Designing an antibody Fv against a Streptomyces oxidoreductase domain

The starting design was an antibody Fv of 223 residues, sitting with both variable domains against a Gfo/Idh/MocA-like oxidoreductase N-terminal domain-containing protein from Streptomyces. All structures and binding effects here came from computation, and none was measured.

The target: MTGNPNAPLRVALVGYGLAGSVFHAPLIAATEGLTLDTVVTSNEERRAQARAEFPGVRFAASPDELWPRADELDLIVIASPTRPTSDSRRPPSRPVCR

The starting design: VH: EVQLVESGGGLIQPGGSLRLSCAASGFSRRVGIMSWVRQAPGKGLEWVSVIYGETITGYADSVKGRFTISRDNSKNTLYLQMSSLRAEDTAVYYCARVKMGALDYWGQGTMVTVSS VL: DIQMTQSPFTLSASVGDRVTITCRASQSFIFMLNWYQQKPGKAPKLLIYAGSHLHSGVPSRFSGSESGTDFTLTISSLQPEDFATYYCQQADLLSYTFGQGTKVEIK

Predicted complex (target, then binder):
Amino acid sequence: MTGNPNAPLRVALVGYGLAGSVFHAPLIAATEGLTLDTVVTSNEERRAQARAEFPGVRFAASPDELWPRADELDLIVIASPTRPTSDSRRPPSRPVCR
Amino acid sequence: EVQLVESGGGLIQPGGSLRLSCAASGFSRRVGIMSWVRQAPGKGLEWVSVIYGETITGYADSVKGRFTISRDNSKNTLYLQMSSLRAEDTAVYYCARVKMGALDYWGQGTMVTVSS
Amino acid sequence: DIQMTQSPFTLSASVGDRVTITCRASQSFIFMLNWYQQKPGKAPKLLIYAGSHLHSGVPSRFSGSESGTDFTLTISSLQPEDFATYYCQQADLLSYTFGQGTKVEIK
Repeated sequence: MTGNPNAPLRVALVGYGLAGSVFHAPLIAATEGLTLDTVVTSNEERRAQARAEFPGVRFAASPDELWPRADELDLIVIASPTRPTSDSRRPPSRPVCR
Repeated sequence: EVQLVESGGGLIQPGGSLRLSCAASGFSRRVGIMSWVRQAPGKGLEWVSVIYGETITGYADSVKGRFTISRDNSKNTLYLQMSSLRAEDTAVYYCARVKMGALDYWGQGTMVTVSS
Repeated sequence: DIQMTQSPFTLSASVGDRVTITCRASQSFIFMLNWYQQKPGKAPKLLIYAGSHLHSGVPSRFSGSESGTDFTLTISSLQPEDFATYYCQQADLLSYTFGQGTKVEIK
């Protein structure tokens, strides 16, 4: 099961809006030791954009789809300010990662 | 067998410096994300620092500017360089492996006491 | 910084009881709420990651749930080995935070 000990850390990026596409994805891609493995978004326009910018990137429609693949991933970067809960909708908060 | 073993703890005077080490062994995958967490006697857990690979680091505000996390991947060793130590830095220091934001393997800890 | 407030700080219970521990975040975040168990003199152990997913080897009597900024750890039928201190923890890329802890004691 184990890969190359020097293989890049596989990053799942949650959100591909302005913060995700302009800040987080380029930063991940430019960082030695990291690779952008998965973008979490259900928006087809954002998926098309991410696919064009990072060929071979995988997708998930929601964060819940990541957990069955946890052994294929190393870290999550959150670009979305908030997510809806089962009990309520909250206004977006400031991003948790800059 | 997976093991994380901290060392380098001890008694130090306020204002002093100390370097902690964490030796990692038995992992079947790259140990790419590591963290330090401390616990003052009788108190709760406090996150201290995290390192991704060799260069991307994060610090708790309480230690920023005084502590430096680093690692030597050729020796599979994590370090915490502590300087300008204060009494409130007295704690057991744990190293841990991070996976998807969770600390899934922990060492047994090393005690640092900062006291006159 | 996201602050994590646990309640209660101390909980007295008997074997067989249903135990509920709550962790409240000062603002919303996604994915990175984890739960740990710590016994005296020992390092913490991961129980639940990402709000509700059991770590390998964790008994099914443990469960996690979330509603907004409220996260709950439940032990459906408390066992003698479950008397311990429990911590929640949020993670972001460069900033992690633990709750203050909840000590579960024998009634």

Numbering runs sequentially along each chain, and binder residues are marked VH or VL. In the middle of the interface, VH M100 of CDR-H3 nestled against target W67 and L73 through I76, while VH K99 formed a salt bridge with target D74. On one side, VH I33 and Y52 covered target L75, and CDR-H1 reached the target's N-terminal loop. On the other, VL F31, Y49, A50 and H53 gathered around target W67.

1. As far as binding the target went, VH G53T/VL F31A was predicted to be highly beneficial. The threonine in CDR-H2 rested on target G33, where glycine had only grazed target L9. The alanine in CDR-L1 gave up the phenylalanine's contacts with target V14, P63, W67, I76 and I78. The pose shifted, so removing the ring may have let the Fv settle better, though neither mutation was tested alone. This became the running best.

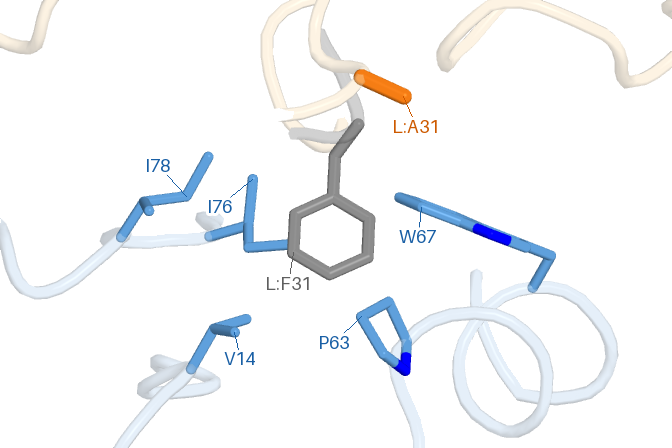
VL F31A is shown beside target V14, P63, W67, I76 and I78, with the old side chain gray, the new one orange and target residues blue. These views use one predicted model apiece and draw its polar contacts as dashes; some don't hold up in repeat predictions, and the text doesn't count them.

2. The mutant VH M100T/VL H53Y was classified by prediction as strongly affinity-reducing. Threonine kept the backbone hydrogen bond to target D74 but no longer reached target L66, W67 or L75. Tyrosine still lay against target W67, without the histidine's hydrogen bond. Either loss could have mattered, and both mutations were dropped.

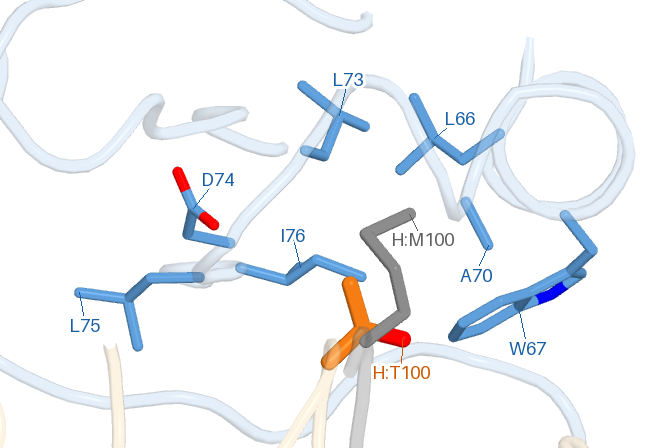
VH M100T is shown among target L66, W67 and L73 through I76.

3. Variant VH M100N/VL H53D was predicted to be sharply affinity-lowering. It yielded no reliable pose, so its contacts could not be read. A polar amide and a carboxylate plausibly made poor partners for the largely hydrophobic surface around target W67. The running best stood.

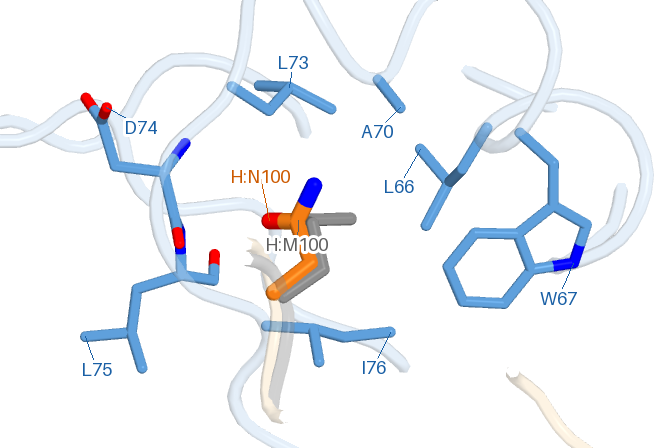
VH M100N is laid onto the earlier pose, near target W67, L73 and I76.

4. VH R29I/VL I30D/VL H53Q greatly weakened modelled binding and was discarded. The Fv could not be placed with confidence. Previously, VL I30 had touched target I78, VL H53 had hydrogen-bonded to target W67, and VH R29 had sat near target R10. Putting a charge beside a target isoleucine was one possible cost.

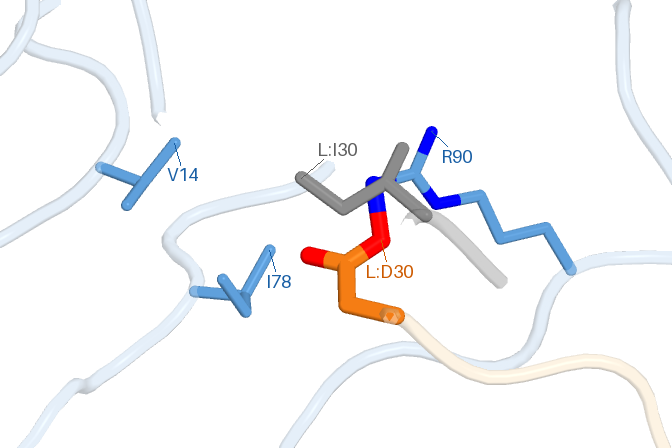
VL I30D is shown with target V14, I78 and R90.

5. Under VH K99D/VL L93E, predicted affinity moved steeply downward. No dependable pose emerged. The lysine had paired with target D74 and the CDR-L3 leucine had leaned on target L75, so the mutations presumably set one acid against another and put charge on a greasy patch. Neither was kept.

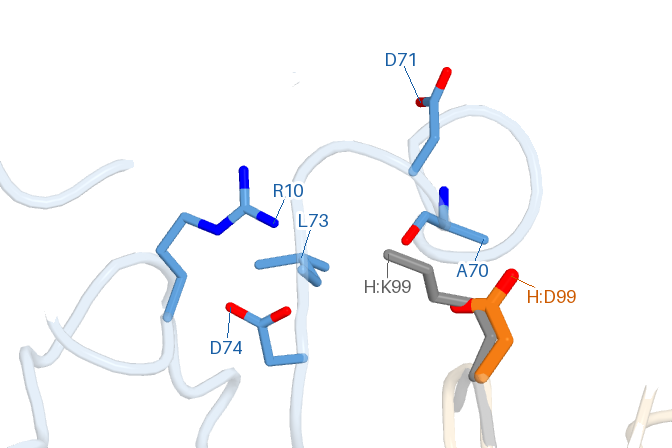
VH K99D is shown with target R10, D71, L73 and D74.

6. The VH R29K/VH V98H/VL L93S variant was expected to leave the Fv less able to bind. Serine lost the leucine's contact with target L75, the new lysine only brushed the target, and VH position 98 stayed out of steady contact. As the pose shifted, VH K99 traded target D74 for D71, showing that an unmutated residue could change partners too. The running best was retained.

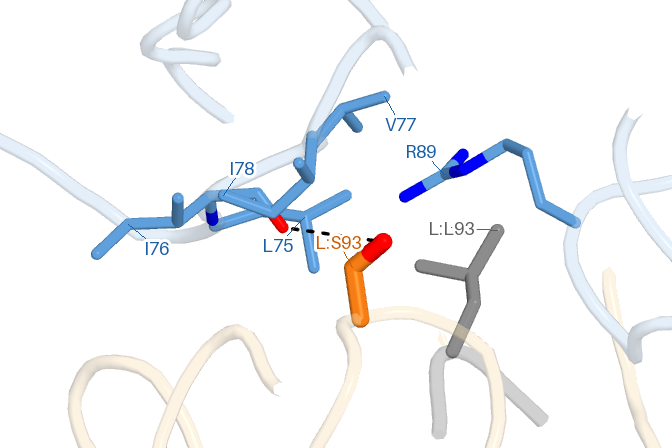
VL L93S is shown beside target L75 through I78 and R89.

7. For binding to the target, VH R29Q/VH G32V was computed to be detrimental. Both new CDR-H1 side chains found partners, glutamine at target D71 and valine at target L9, while the pose shifted and VH M100 stopped packing against target D74. These contacts did not clearly explain the decline, and the variant was set aside.

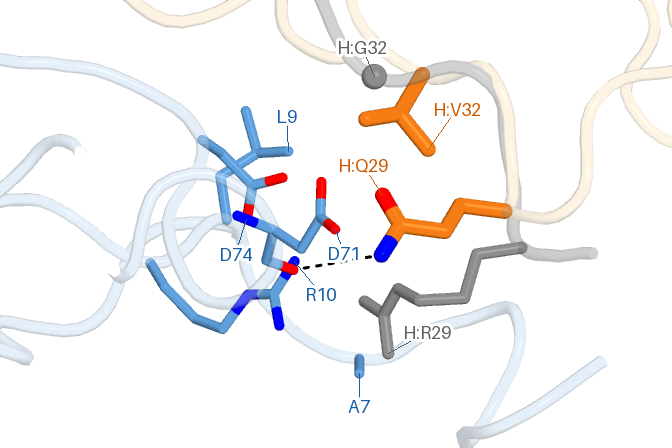
VH R29Q and VH G32V are shown with target L9, R10, D71 and D74.

8. The mutant VH R29Y/VH I56D had a predicted classification of strongly affinity-reducing and was dropped. There was no trustworthy pose to inspect. VH I56 had rested on target L34, which would be an unwelcoming neighbour for aspartate, but the bulky tyrosine in CDR-H1 could also have contributed.

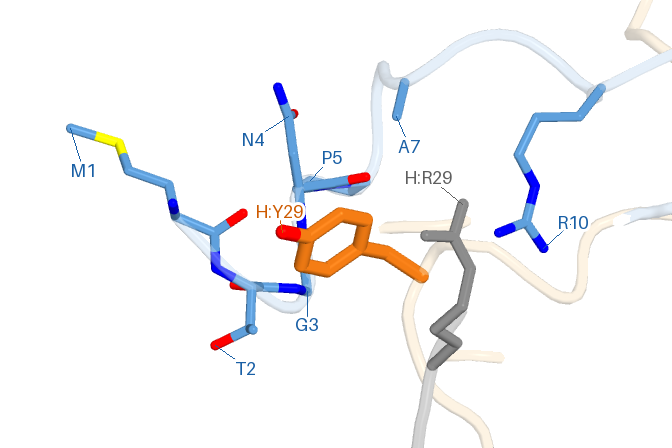
VH R29Y is laid onto the earlier pose, beside target M1 through P5, A7 and R10.

9. Variant VH Y52N/VH K99R/VL I30L was modelled as markedly affinity-lowering. The Fv took a different pose, with arginine pairing with target D71 where lysine had paired with D74. Asparagine lost the tyrosine's packing against target L9 and L75, and leucine lost the isoleucine's contact with target I78. The arginine's new bonds apparently did not compensate, and nothing was carried forward.

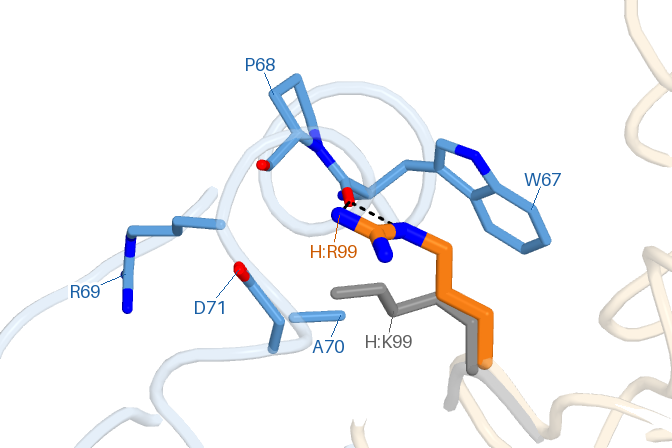
VH K99R is shown with target W67 through D71, the old binder laid onto the new pose.

10. VH R30G/VH V31M/VH G101N improved predicted binding. In CDR-H3, asparagine lay against target I76 and hydrogen-bonded to its backbone, where glycine had made no lasting contact. Removing the arginine cost contacts with target P5, A7 and P8, and the new methionine found no steady partner. VH M100 also lost some packing. The bond to a target strand offered a plausible reason for the gain, but it was not isolated. All three mutations entered the running best.

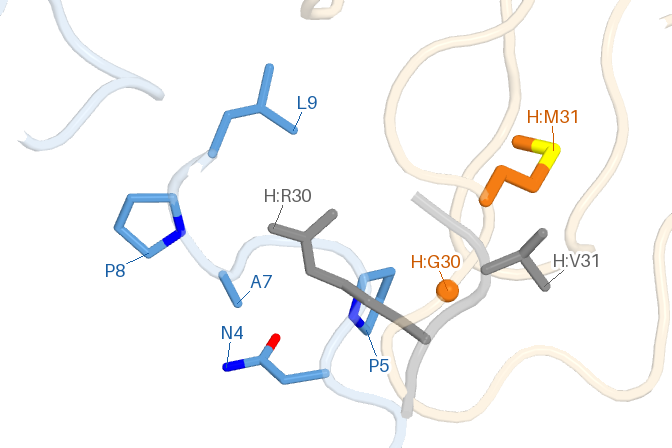
VH R30G and VH V31M are shown with target N4, P5, A7, P8 and L9.

11. Under VH S28L/VH R29V/VL L93V, computed affinity moved downward. CDR-H1 lost its hydrogen bonds to the backbones of target G3 and P8, along with its packing against target R10. The VL valine kept target V77 and reached P95, but let go of L75. Losses at either site might have been responsible, and the running best stayed.

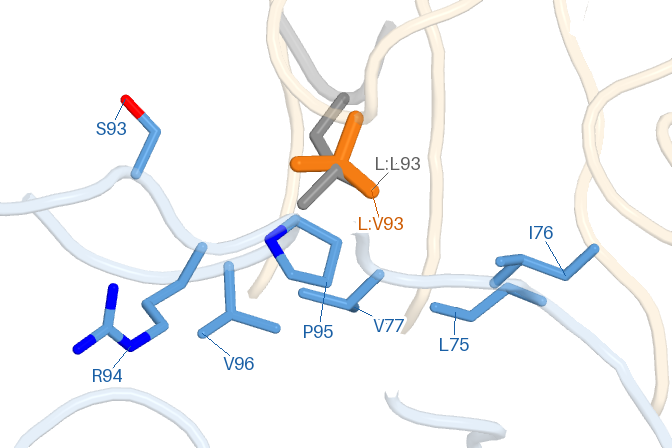
VL L93V is shown with target L75, V77 and P95.

12. The VH T53S/VL D92T variant was predicted to leave the Fv less able to bind the target. Serine, a methyl group short of threonine, no longer touched target G33, while the new VL threonine merely skimmed target S93. That suggested a use for the methyl, although the pose also moved. Both mutations were left behind.

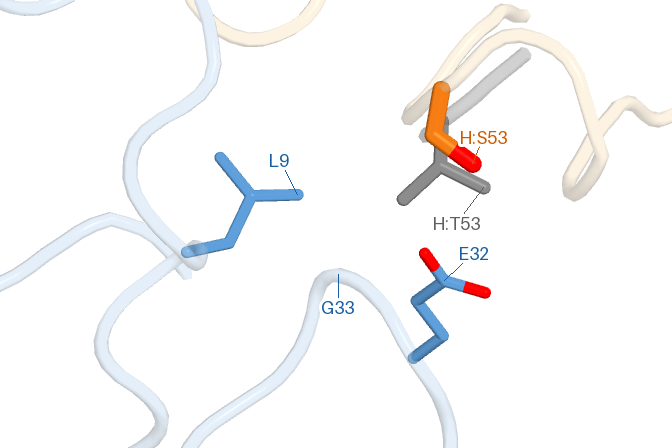
VH T53S is shown beside target L9, E32 and G33.

13. As far as predicted binding went, VH R29T/VH Y52M/VL Q90E was about neutral. Threonine shed the arginine's contacts with target P8 and R10, but also removed a positive charge from beside the latter. Methionine kept target L75 while losing L9, and glutamate made no steady contact. So neither VH R29 nor a ring at VH position 52 seemed essential. The running best was unchanged.

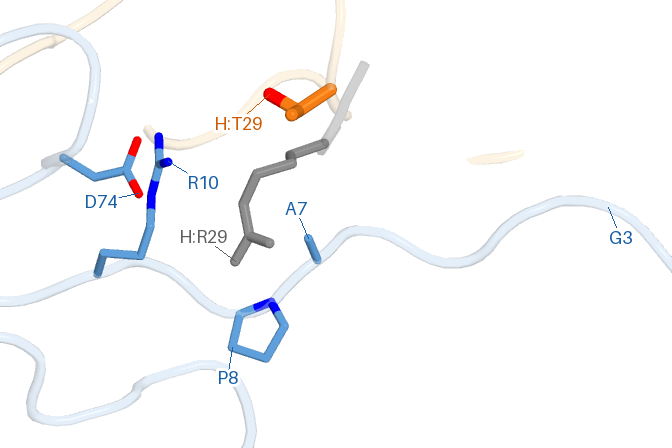
VH R29T is shown with target G3, A7, P8, R10 and D74.

14. The mutant VH I56F/VH K99M/VL L94F was classed as affinity-reducing in the prediction. Both phenylalanines gained packing against target P95, the VH one also reaching target T31 and L34. Methionine, however, could not make the lysine's salt bridge to target D74 or its hydrogen bonds to the backbones of target A70 and L73. That loss probably outweighed the gains, even with VH R29 now pairing with target D74. The variant was dropped.

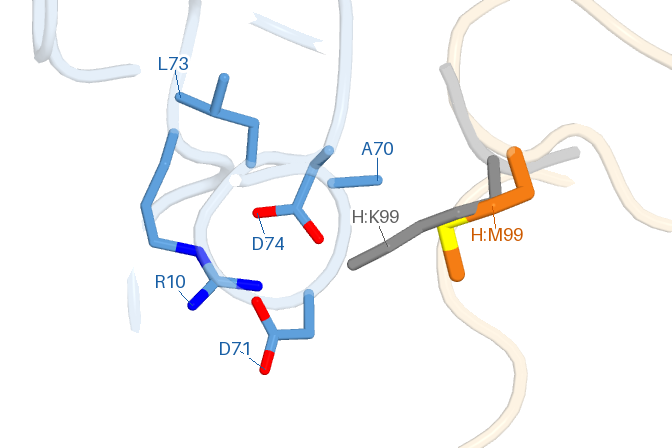
VH K99M is shown among target R10, A70, D71, L73 and D74.

15. Variant VH I33Y/VH N101V/VL A50Y was computed to be severely affinity-lowering and went no further. Its placement was uncertain. Tyrosines may have crowded the sites where VH I33 had met target L9 and L75 and VL A50 had met target W67. Valine also lacked a side-chain group to hydrogen-bond with target I76.

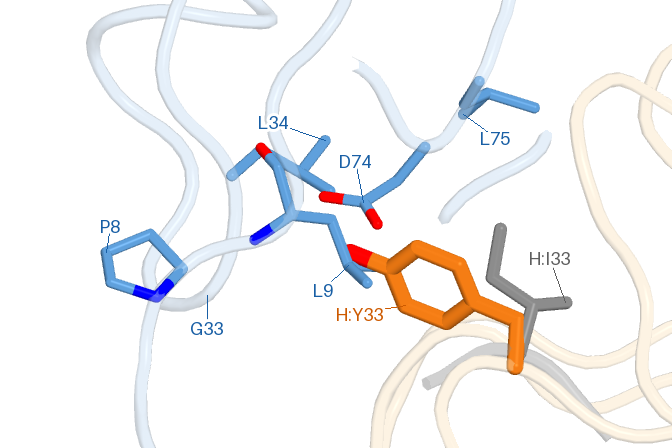
VH I33Y is laid onto the earlier pose, near target L9, L34 and L75.

16. VH G30A/VL M32R weakened predicted binding. Alanine, like the glycine before it, had no steady partner. Arginine hydrogen-bonded to the backbone of target I76 and touched I78, but gave up the methionine's packing against target W67 and I76 as the pose shifted. Hydrophobic cover seemed the more useful contribution there, and the running best held.

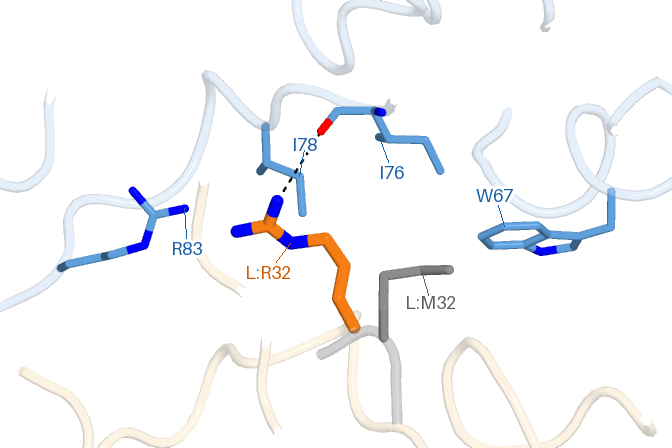
VL M32R is shown with target W67, I76, I78 and R83.

17. Under VH I56L/VH G58H, predicted affinity moved upward. In CDR-H2, leucine grazed target L34 where isoleucine had grazed target T31 and E32, and VH position 58 made no steady contact before or after. The contacts did not explain the gain. Both mutations joined the running best.

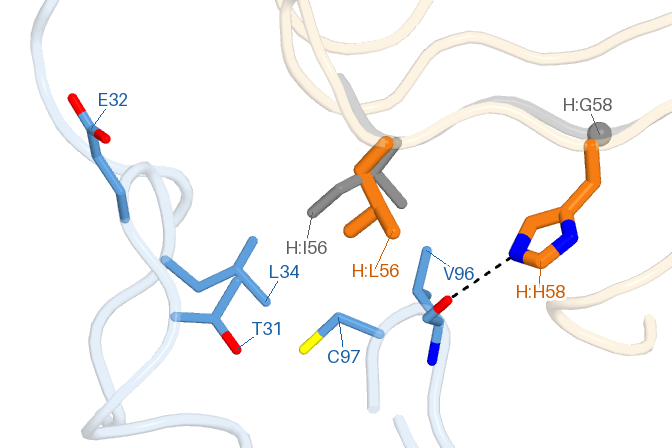
VH I56L and VH G58H are shown with target T31, E32, L34, V96 and C97.

The best design overall thus combined variants 1, 10 and 17, carrying VH R30G/V31M/G53T/I56L/G58H/G101N and VL F31A. Its interface was modelled with confidence, and it was predicted to bind far better than the start.

The final design: VH: EVQLVESGGGLIQPGGSLRLSCAASGFSRGMGIMSWVRQAPGKGLEWVSVIYTETLTHYADSVKGRFTISRDNSKNTLYLQMSSLRAEDTAVYYCARVKMNALDYWGQGTMVTVSS VL: DIQMTQSPFTLSASVGDRVTITCRASQSFIAMLNWYQQKPGKAPKLLIYAGSHLHSGVPSRFSGSESGTDFTLTISSLQPEDFATYYCQQADLLSYTFGQGTKVEIK

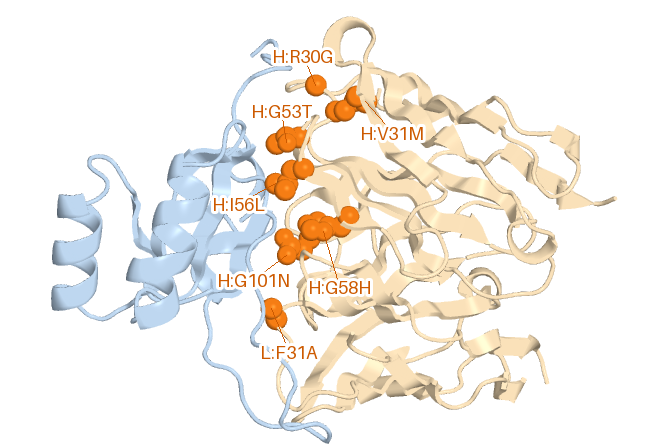
The whole final complex is shown with the target pale blue, the binder pale orange and side chains that differ from the start as orange spheres.

So what did this target want from a binder? Because mutations always came in groups, the preferences at single positions remained inferences. At the centre, the predictions favored a CDR-H3 with lysine at VH 99 for target D74, a long hydrophobic methionine at VH 100 for target W67, L73 and I76, and asparagine at VH 101 for the backbone of target I76.

Around that centre, they favored enclosing target W67 with VL M32, VL Y49, a small VL A50 and a hydrogen-bonding VL H53. Target L75 was best covered by hydrophobic side chains at VH 33, VH 52 and VL 93. Threonine at VH 53 and alanine at VL 31 were favored together, as were leucine at VH 56 and histidine at VH 58.

The predictions went against variants that put acids beside hydrophobic patches or target D74, shortened VH M100, replaced VH K99, or brought large rings to VH 33 and VL 50. Extra contacts at the rim did not appear to make up for disturbing the centre.